# A nanobody against a DUF1801 domain

The target is a DUF1801 domain-containing protein from Alphaproteobacteria: MDSDGRQTWARLLTRFAAEETDVAAGCMMSAEALTFASKVFAFYSTKGGRIGLGCRLGRDYPIASLGLGDWQYLAPFKTKPPMRDWIVAGVGDLEKWPELCALALDLARNGKRPQP

The starting nanobody (VHH) is: QVQLQESGGGLVQAGGSLRLSCAASGNISSFPLLGWYRQAPGKERELVASILSSGVAFYADSVKGRFTISRDNAKNTVYLQMNSLKPEDTAVYYCAANSNGGVGIVNRPDNPYDYWGQGTQVTVSS

Structure prediction before any mutation:
Amino acid sequence: MDSDGRQTWARLLTRFAAEETDVAAGCMMSAEALTFASKVFAFYSTKGGRIGLGCRLGRDYPIASLGLGDWQYLAPFKTKPPMRDWIVAGVGDLEKWPELCALALDLARNGKRPQP
Amino acid sequence: QVQLQESGGGLVQAGGSLRLSCAASGNISSFPLLGWYRQAPGKERELVASILSSGVAFYADSVKGRFTISRDNAKNTVYLQMNSLKPEDTAVYYCAANSNGGVGIVNRPDNPYDYWGQGTQVTVSS
């Protein structure tokens, strides 16, 4: 169970860092992470013994459209509100981690842009 | 405060092998990024290899395929296995550890490492 999350993360880390322009493996504090242009867009969480993929999707992203059953907003501090621009997807959604990682990268690459 | 101490350097003939060790006085499991750097006379310090806590590693192009970085959290030690050594590998080798709360990147030569060892000399004779 936990090894499946670790293995999936390791494949994502290796694939994205090798295949995507301006993407590199790294760390954010104690967590392993993927960066785009030196800014973290995904990380591997083991906080509180709960395995998850952290993804930066932005404050207003319609998360319900992703069909996740095992997710929460990032809440690194019990005394502060959750950080609503980040989600953590648990191993219950392990099969969706590659899609989430790709989505977070696409949002990081495109940033906020005018749309027709 | 953490202290890092390198060992295993020395004189070796071209084509030979050495294994460098870096012993830490603190628990290296708390350091998400560890690295080996080298500095030859008259040159700037350069990144040789780095490793994340997961074991994901980066190697400079000049050492790829010849050097292997590893970490043993139980022994509180990081290693650099150097095979097929060349005279160009002659340098003082330093280990480094990042413990701050910032962002580290495995292939970035200018990561803000908090701790550095004193260095160990590697000399490769032709």

Residues are numbered sequentially along each chain, not by an antibody scheme. All structures and outcomes here are computed, so every statement about binding is a prediction rather than a measurement.

The site centres on the target's stretch from A24 to E32, mostly strand, with a loop at M29 and S30. It is flanked by a helical face carrying R6, L13, T14 and A17, and by T35, S38, V40 and Y44.

In the starting model, the binder's CDR3 runs along that stretch, with G102, G104 and V106 making main-chain hydrogen bonds to the target's M29, C27 and A25, respectively. CDR2 meets the target's L13, A25, G26 and E32, while CDR1 rests on C27 and S30.

## CDR2 near E32, and the CDR3 strand

The first step is S53→Y in CDR2, where the serine only grazes the target's E32. The change is predicted to be beneficial. Y53 lies against the target's R6 and makes a backbone hydrogen bond to E32, and the binder's L33 comes into contact with the target's C27. An aromatic ring is a good partner for arginine, which may explain the gain. This variant becomes the current lead.

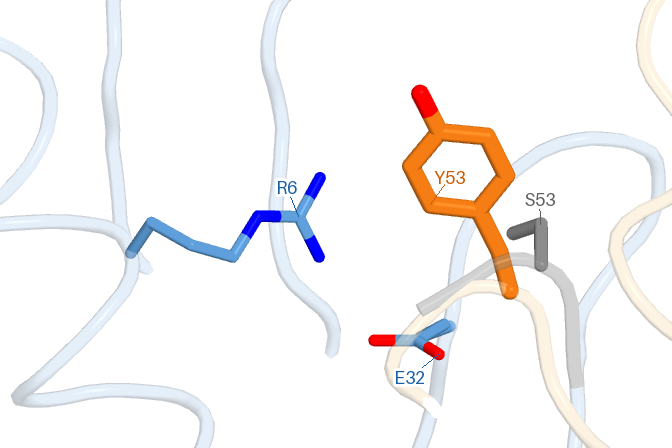
S53→Y beside the target's R6 and E32, with the old side chain gray, the new one orange and target residues blue. Here and below, any dashes link polar atoms that lie close in one sampled model; only those that persist from model to model count as bonds in the text.

Next comes G104→D/I105→F/R108→G in CDR3. G104 pairs with the main chain of the target's C27, I105 sits on T35 and S38, and R108 has no lasting contact. The calculation strongly disfavors the set and finds no reliable binding pose. Burying a charge at a closely paired glycine could be costly, but the changes cannot be separated here.

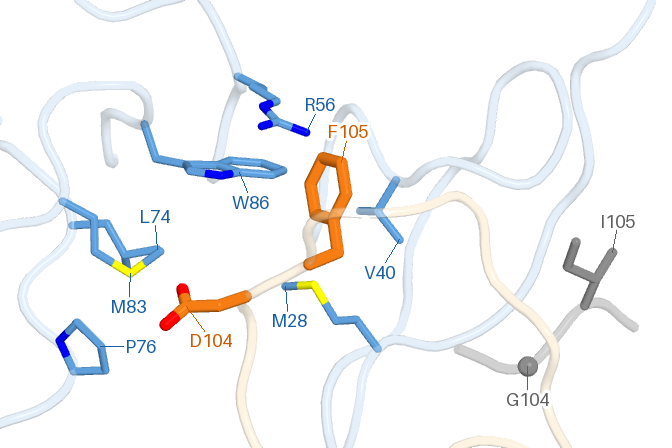
G104→D and I105→F, overlaid on the lead's pose, with target residues including M28, V40 and W86.

## CDR2 between the helix and the strand

V56→N replaces a valine that leans on the target's L13. It is predicted to be severely deleterious, leaving the placement of the nanobody uncertain. A small polar amide probably gives up water without offering the leucine much nonpolar surface in return.

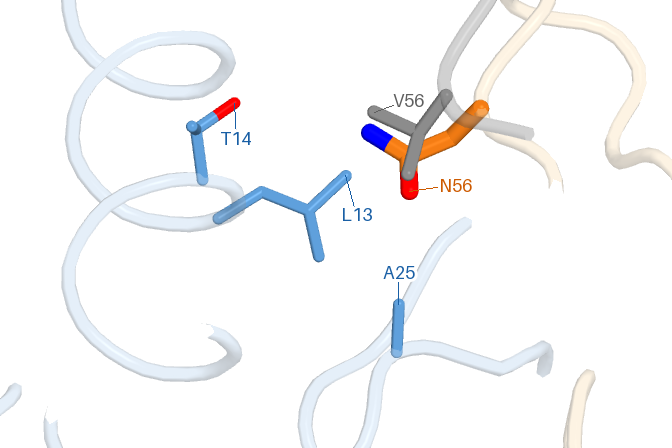
V56→N with the target's L13, T14 and A25.

S54→K changes a serine that hydrogen-bonds to the target's E32, both through backbone and through a separate bond. The calculation comes down heavily against it, and no dependable pose emerges. Lysine might seem a natural partner for glutamate, but the target's R6 is also close, and repulsion from it may outweigh any salt bridge.

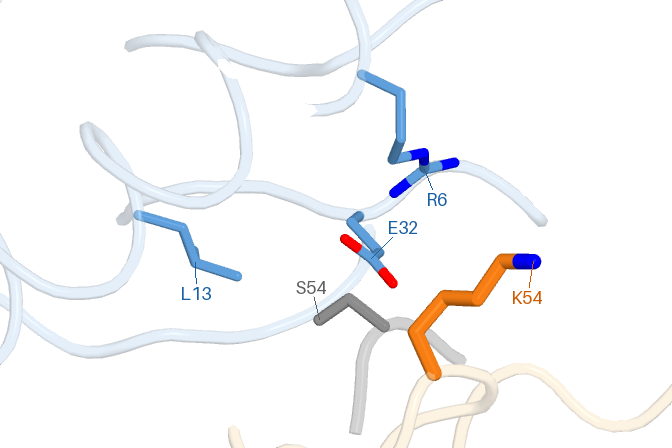
S54→K with the target's R6, L13 and E32.

L52→E alters the leucine covering the target's A25 and G26. The predicted effect is strongly deleterious, with no trustworthy model of the complex. Alanine and glycine offer little to compensate a buried carboxylate, and the target's E32 may repel it.

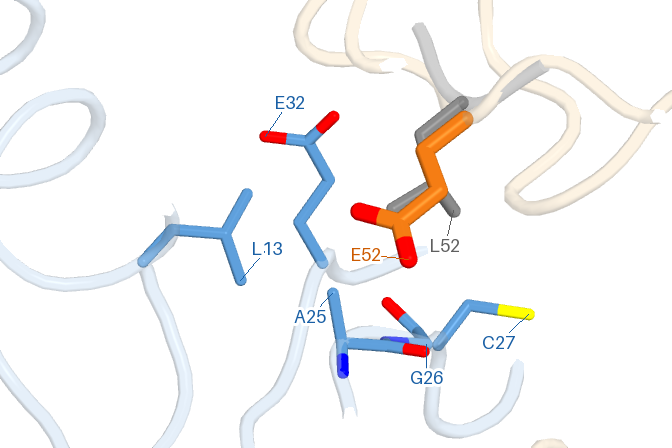
L52→E, overlaid on the lead's pose, with the target's L13, A25, G26, C27 and E32.

L52→H puts a ring in place of the same leucine over A25 and G26. It too is sharply disfavored and cannot be placed with confidence. Histidine is mostly neutral, so negative charge is not the whole story, and this patch seems to prefer an aliphatic cover.

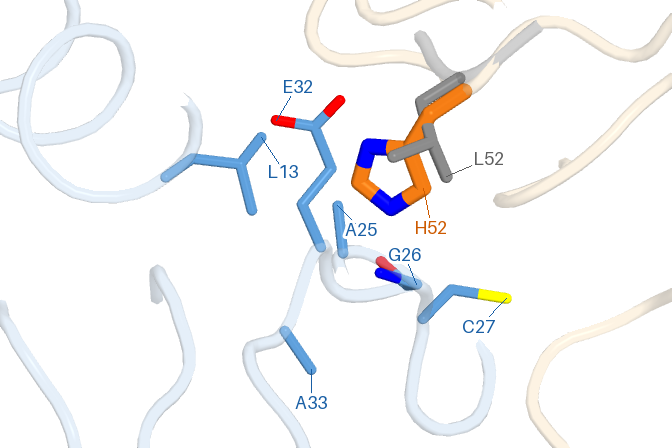
L52→H, overlaid on the lead's pose, with target residues including A25, G26 and E32.

## Around the M29 loop and along CDR3

V103→I/G104→I/N111→S involves the valine on the target's V40, the glycine paired with C27, and an asparagine with no persistent contact. Together they are predicted to be highly deleterious, and the pose becomes unreliable. Both variants that give position 104 a side chain have now fared badly. Crowding of the paired backbones is a plausible cause, though neither variant isolates it.

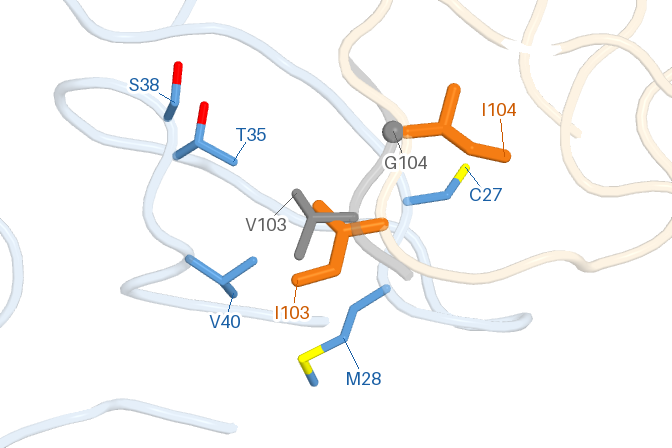
V103→I and G104→I with the target's C27, M28, T35, S38 and V40.

The next step is Y53→D/V56→T/G101→P. Y53 meets the target's R6 and E32, V56 touches L13, and G101 just brushes M29. The calculation disfavors this by a wide margin and settles on no convincing pose. Any of the three could be responsible: aspartate brings like charge near E32, threonine makes the L13 contact more polar, and proline constrains CDR3.

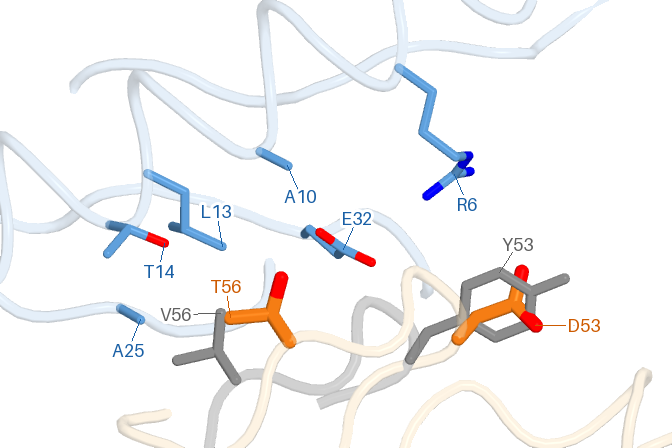
Y53→D and V56→T with target residues including R6, L13 and E32.

In CDR1, P32→L replaces the proline resting on the target's C27 and S30. A large deleterious effect is predicted, with no well-defined complex. Leucine reaches farther than proline and may not fit against this loop.

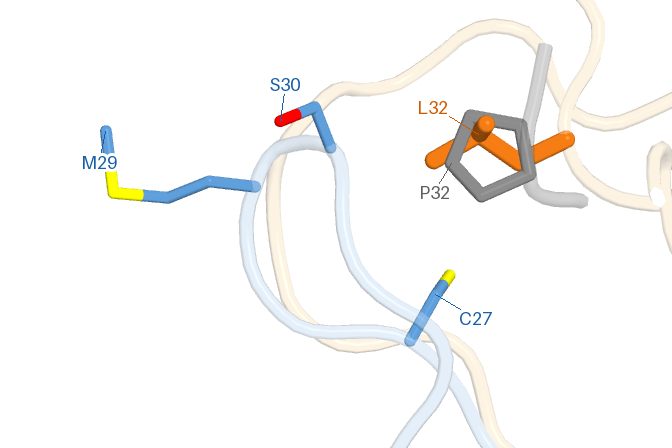
The binder's P32→L with the target's C27, M29 and S30.

G101→R puts a long, charged side chain on the glycine that skims the target's M29. It is strongly disfavored, and the binding mode is left unresolved. So slight a contact does not explain the result, although the neighbouring G102, which pairs with M29, might be disturbed.

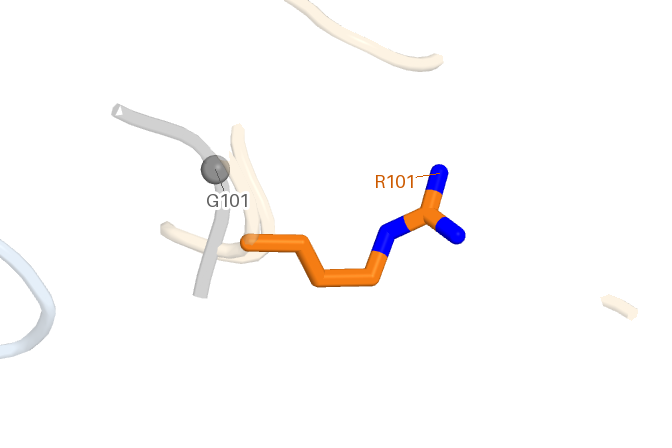
G101→R, with no target residue close enough to be drawn.

N107→L changes a CDR3 asparagine that makes no steady contact with the target. The prediction is severely deleterious, again without a credible pose. The contacts offer no explanation; perhaps the asparagine helps shape the loop just beyond V106.

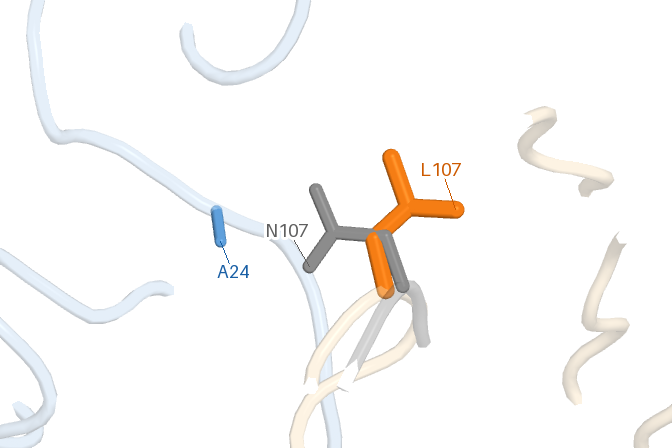
N107→L near the target's A24.

P32→F returns to the binder's proline on the target's C27 and S30. The calculation weighs heavily against it and cannot position the nanobody reliably. Together with the leucine result, this suggests that space here is limited.

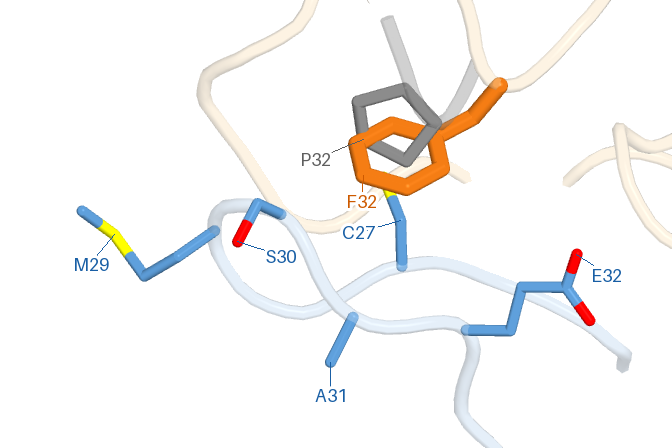
The binder's P32→F with the target's C27, M29, S30, A31 and E32.

I105→F is now tried alone, replacing the isoleucine on the target's T35 and S38. It is predicted to be strongly deleterious and yields no secure pose. The ring may be too bulky, or lack isoleucine's preference for a strand conformation. This change could by itself account for the earlier G104→D/I105→F/R108→G result, which weakens the case against position 104.

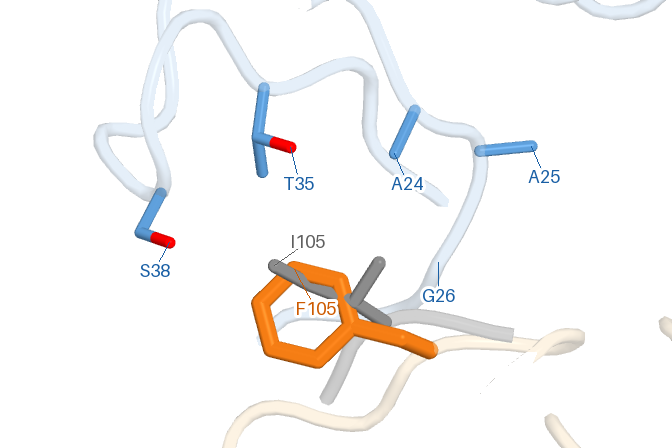
I105→F with the target's A24, A25, G26, T35 and S38.

## CDR2 and the helical face

V56→Y revisits the valine on the target's L13. The calculation favors it, and it joins Y53 in the current lead. The tyrosine keeps L13 and extends to T14, A17 and A25, spanning helix and strand. Set beside asparagine, it suggests that this position rewards a broad, largely nonpolar surface.

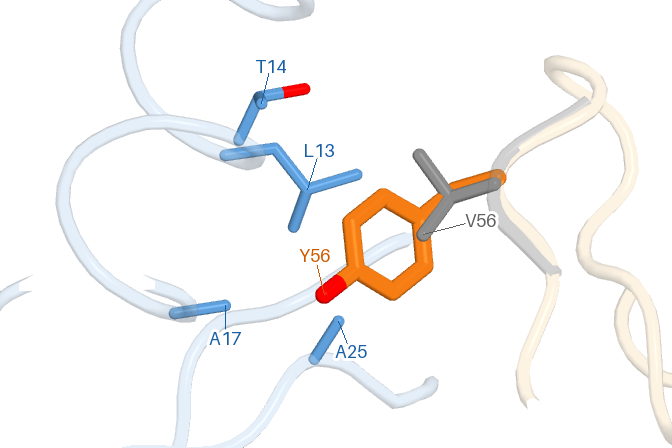
V56→Y with the target's L13, T14, A17 and A25.

S54→Y replaces the serine hydrogen-bonded to the target's E32. This is predicted to be beneficial and is carried forward. Y54 retains the backbone bond and loses the other, while its ring settles against the target's R6, E32 and Y44. That packing apparently more than repays the lost bond. Since a large residue fits, lysine's difficulty on the earlier lead was more likely charge or flexibility than size.

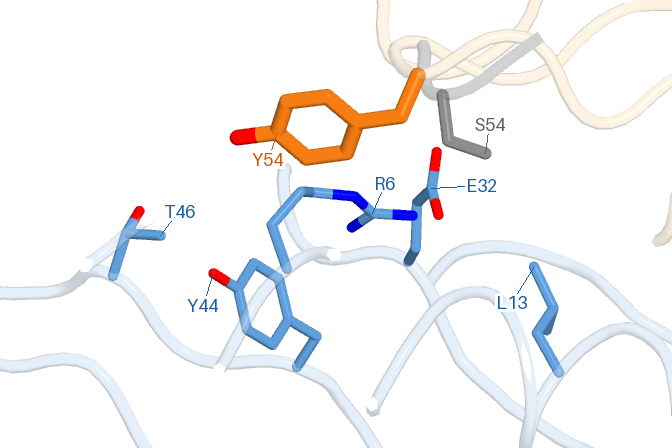
S54→Y with the target's R6, L13, E32, Y44 and T46.

## CDR1 and the start of the CDR3 strand

P32→V/G101→N/V103→I changes the proline on the target's C27 and S30, the glycine glancing off M29, and the valine on V40. The combination is favored and becomes the current lead. Each new residue keeps its predecessor's partners, and the binder's L33, whose contact with C27 had lapsed, regains it. The contacts say little about the gain, and no single change can be credited. Still, position 32 evidently accepts compact valine, position 101 need not be glycine, and I103 is tolerated in this setting.

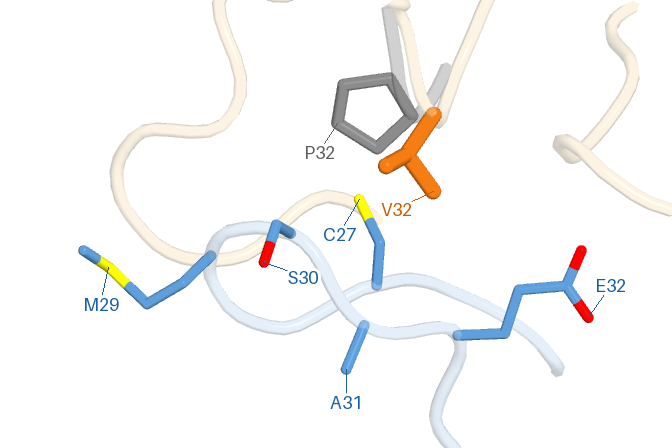
The binder's P32→V with the target's C27, M29, S30, A31 and E32.

## What the target wants

The best design carries P32→V/S53→Y/S54→Y/V56→Y/G101→N/V103→I. It is predicted to bind far better than the start, and its interface is modelled with confidence.

Its sequence is: QVQLQESGGGLVQAGGSLRLSCAASGNISSFVLLGWYRQAPGKERELVASILYYGYAFYADSVKGRFTISRDNAKNTVYLQMNSLKPEDTAVYYCAANSNNGIGIVNRPDNPYDYWGQGTQVTVSS

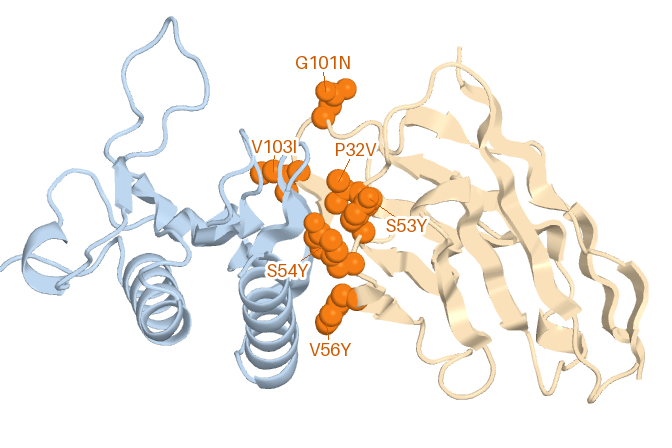
The final complex, with the target pale blue, the binder pale orange and side chains that differ from the start as orange spheres.

The predictions favor keeping CDR3 paired with the target's strand, through the backbones of G102, G104 and V106 against M29, C27 and A25. Branched aliphatic side chains suit this stretch, with valine or isoleucine at 103 on the target's V40 and isoleucine at 105 on T35 and S38. Glycine is the cautious choice at 104, although it was never changed alone.

In CDR2, the calculation favors leucine at 52 over the target's A25 and G26, followed by tyrosines at 53, 54 and 56. Y54 covers the target's R6, E32 and Y44, and Y56 covers L13, T14 and A25. Y53 keeps its backbone bond to E32 but no longer packs against R6 in the final model. In CDR1, a compact residue at 32 suits the target's C27 and S30, supported by the binder's L33 and N100.

The predictions argue against glutamate or histidine at the binder's position 52, lysine at 54, asparagine at 56, and extra bulk at 32 or 105. They also disfavor arginine at 101 and leucine at 107, so a CDR3 position with little target contact is not necessarily free to change.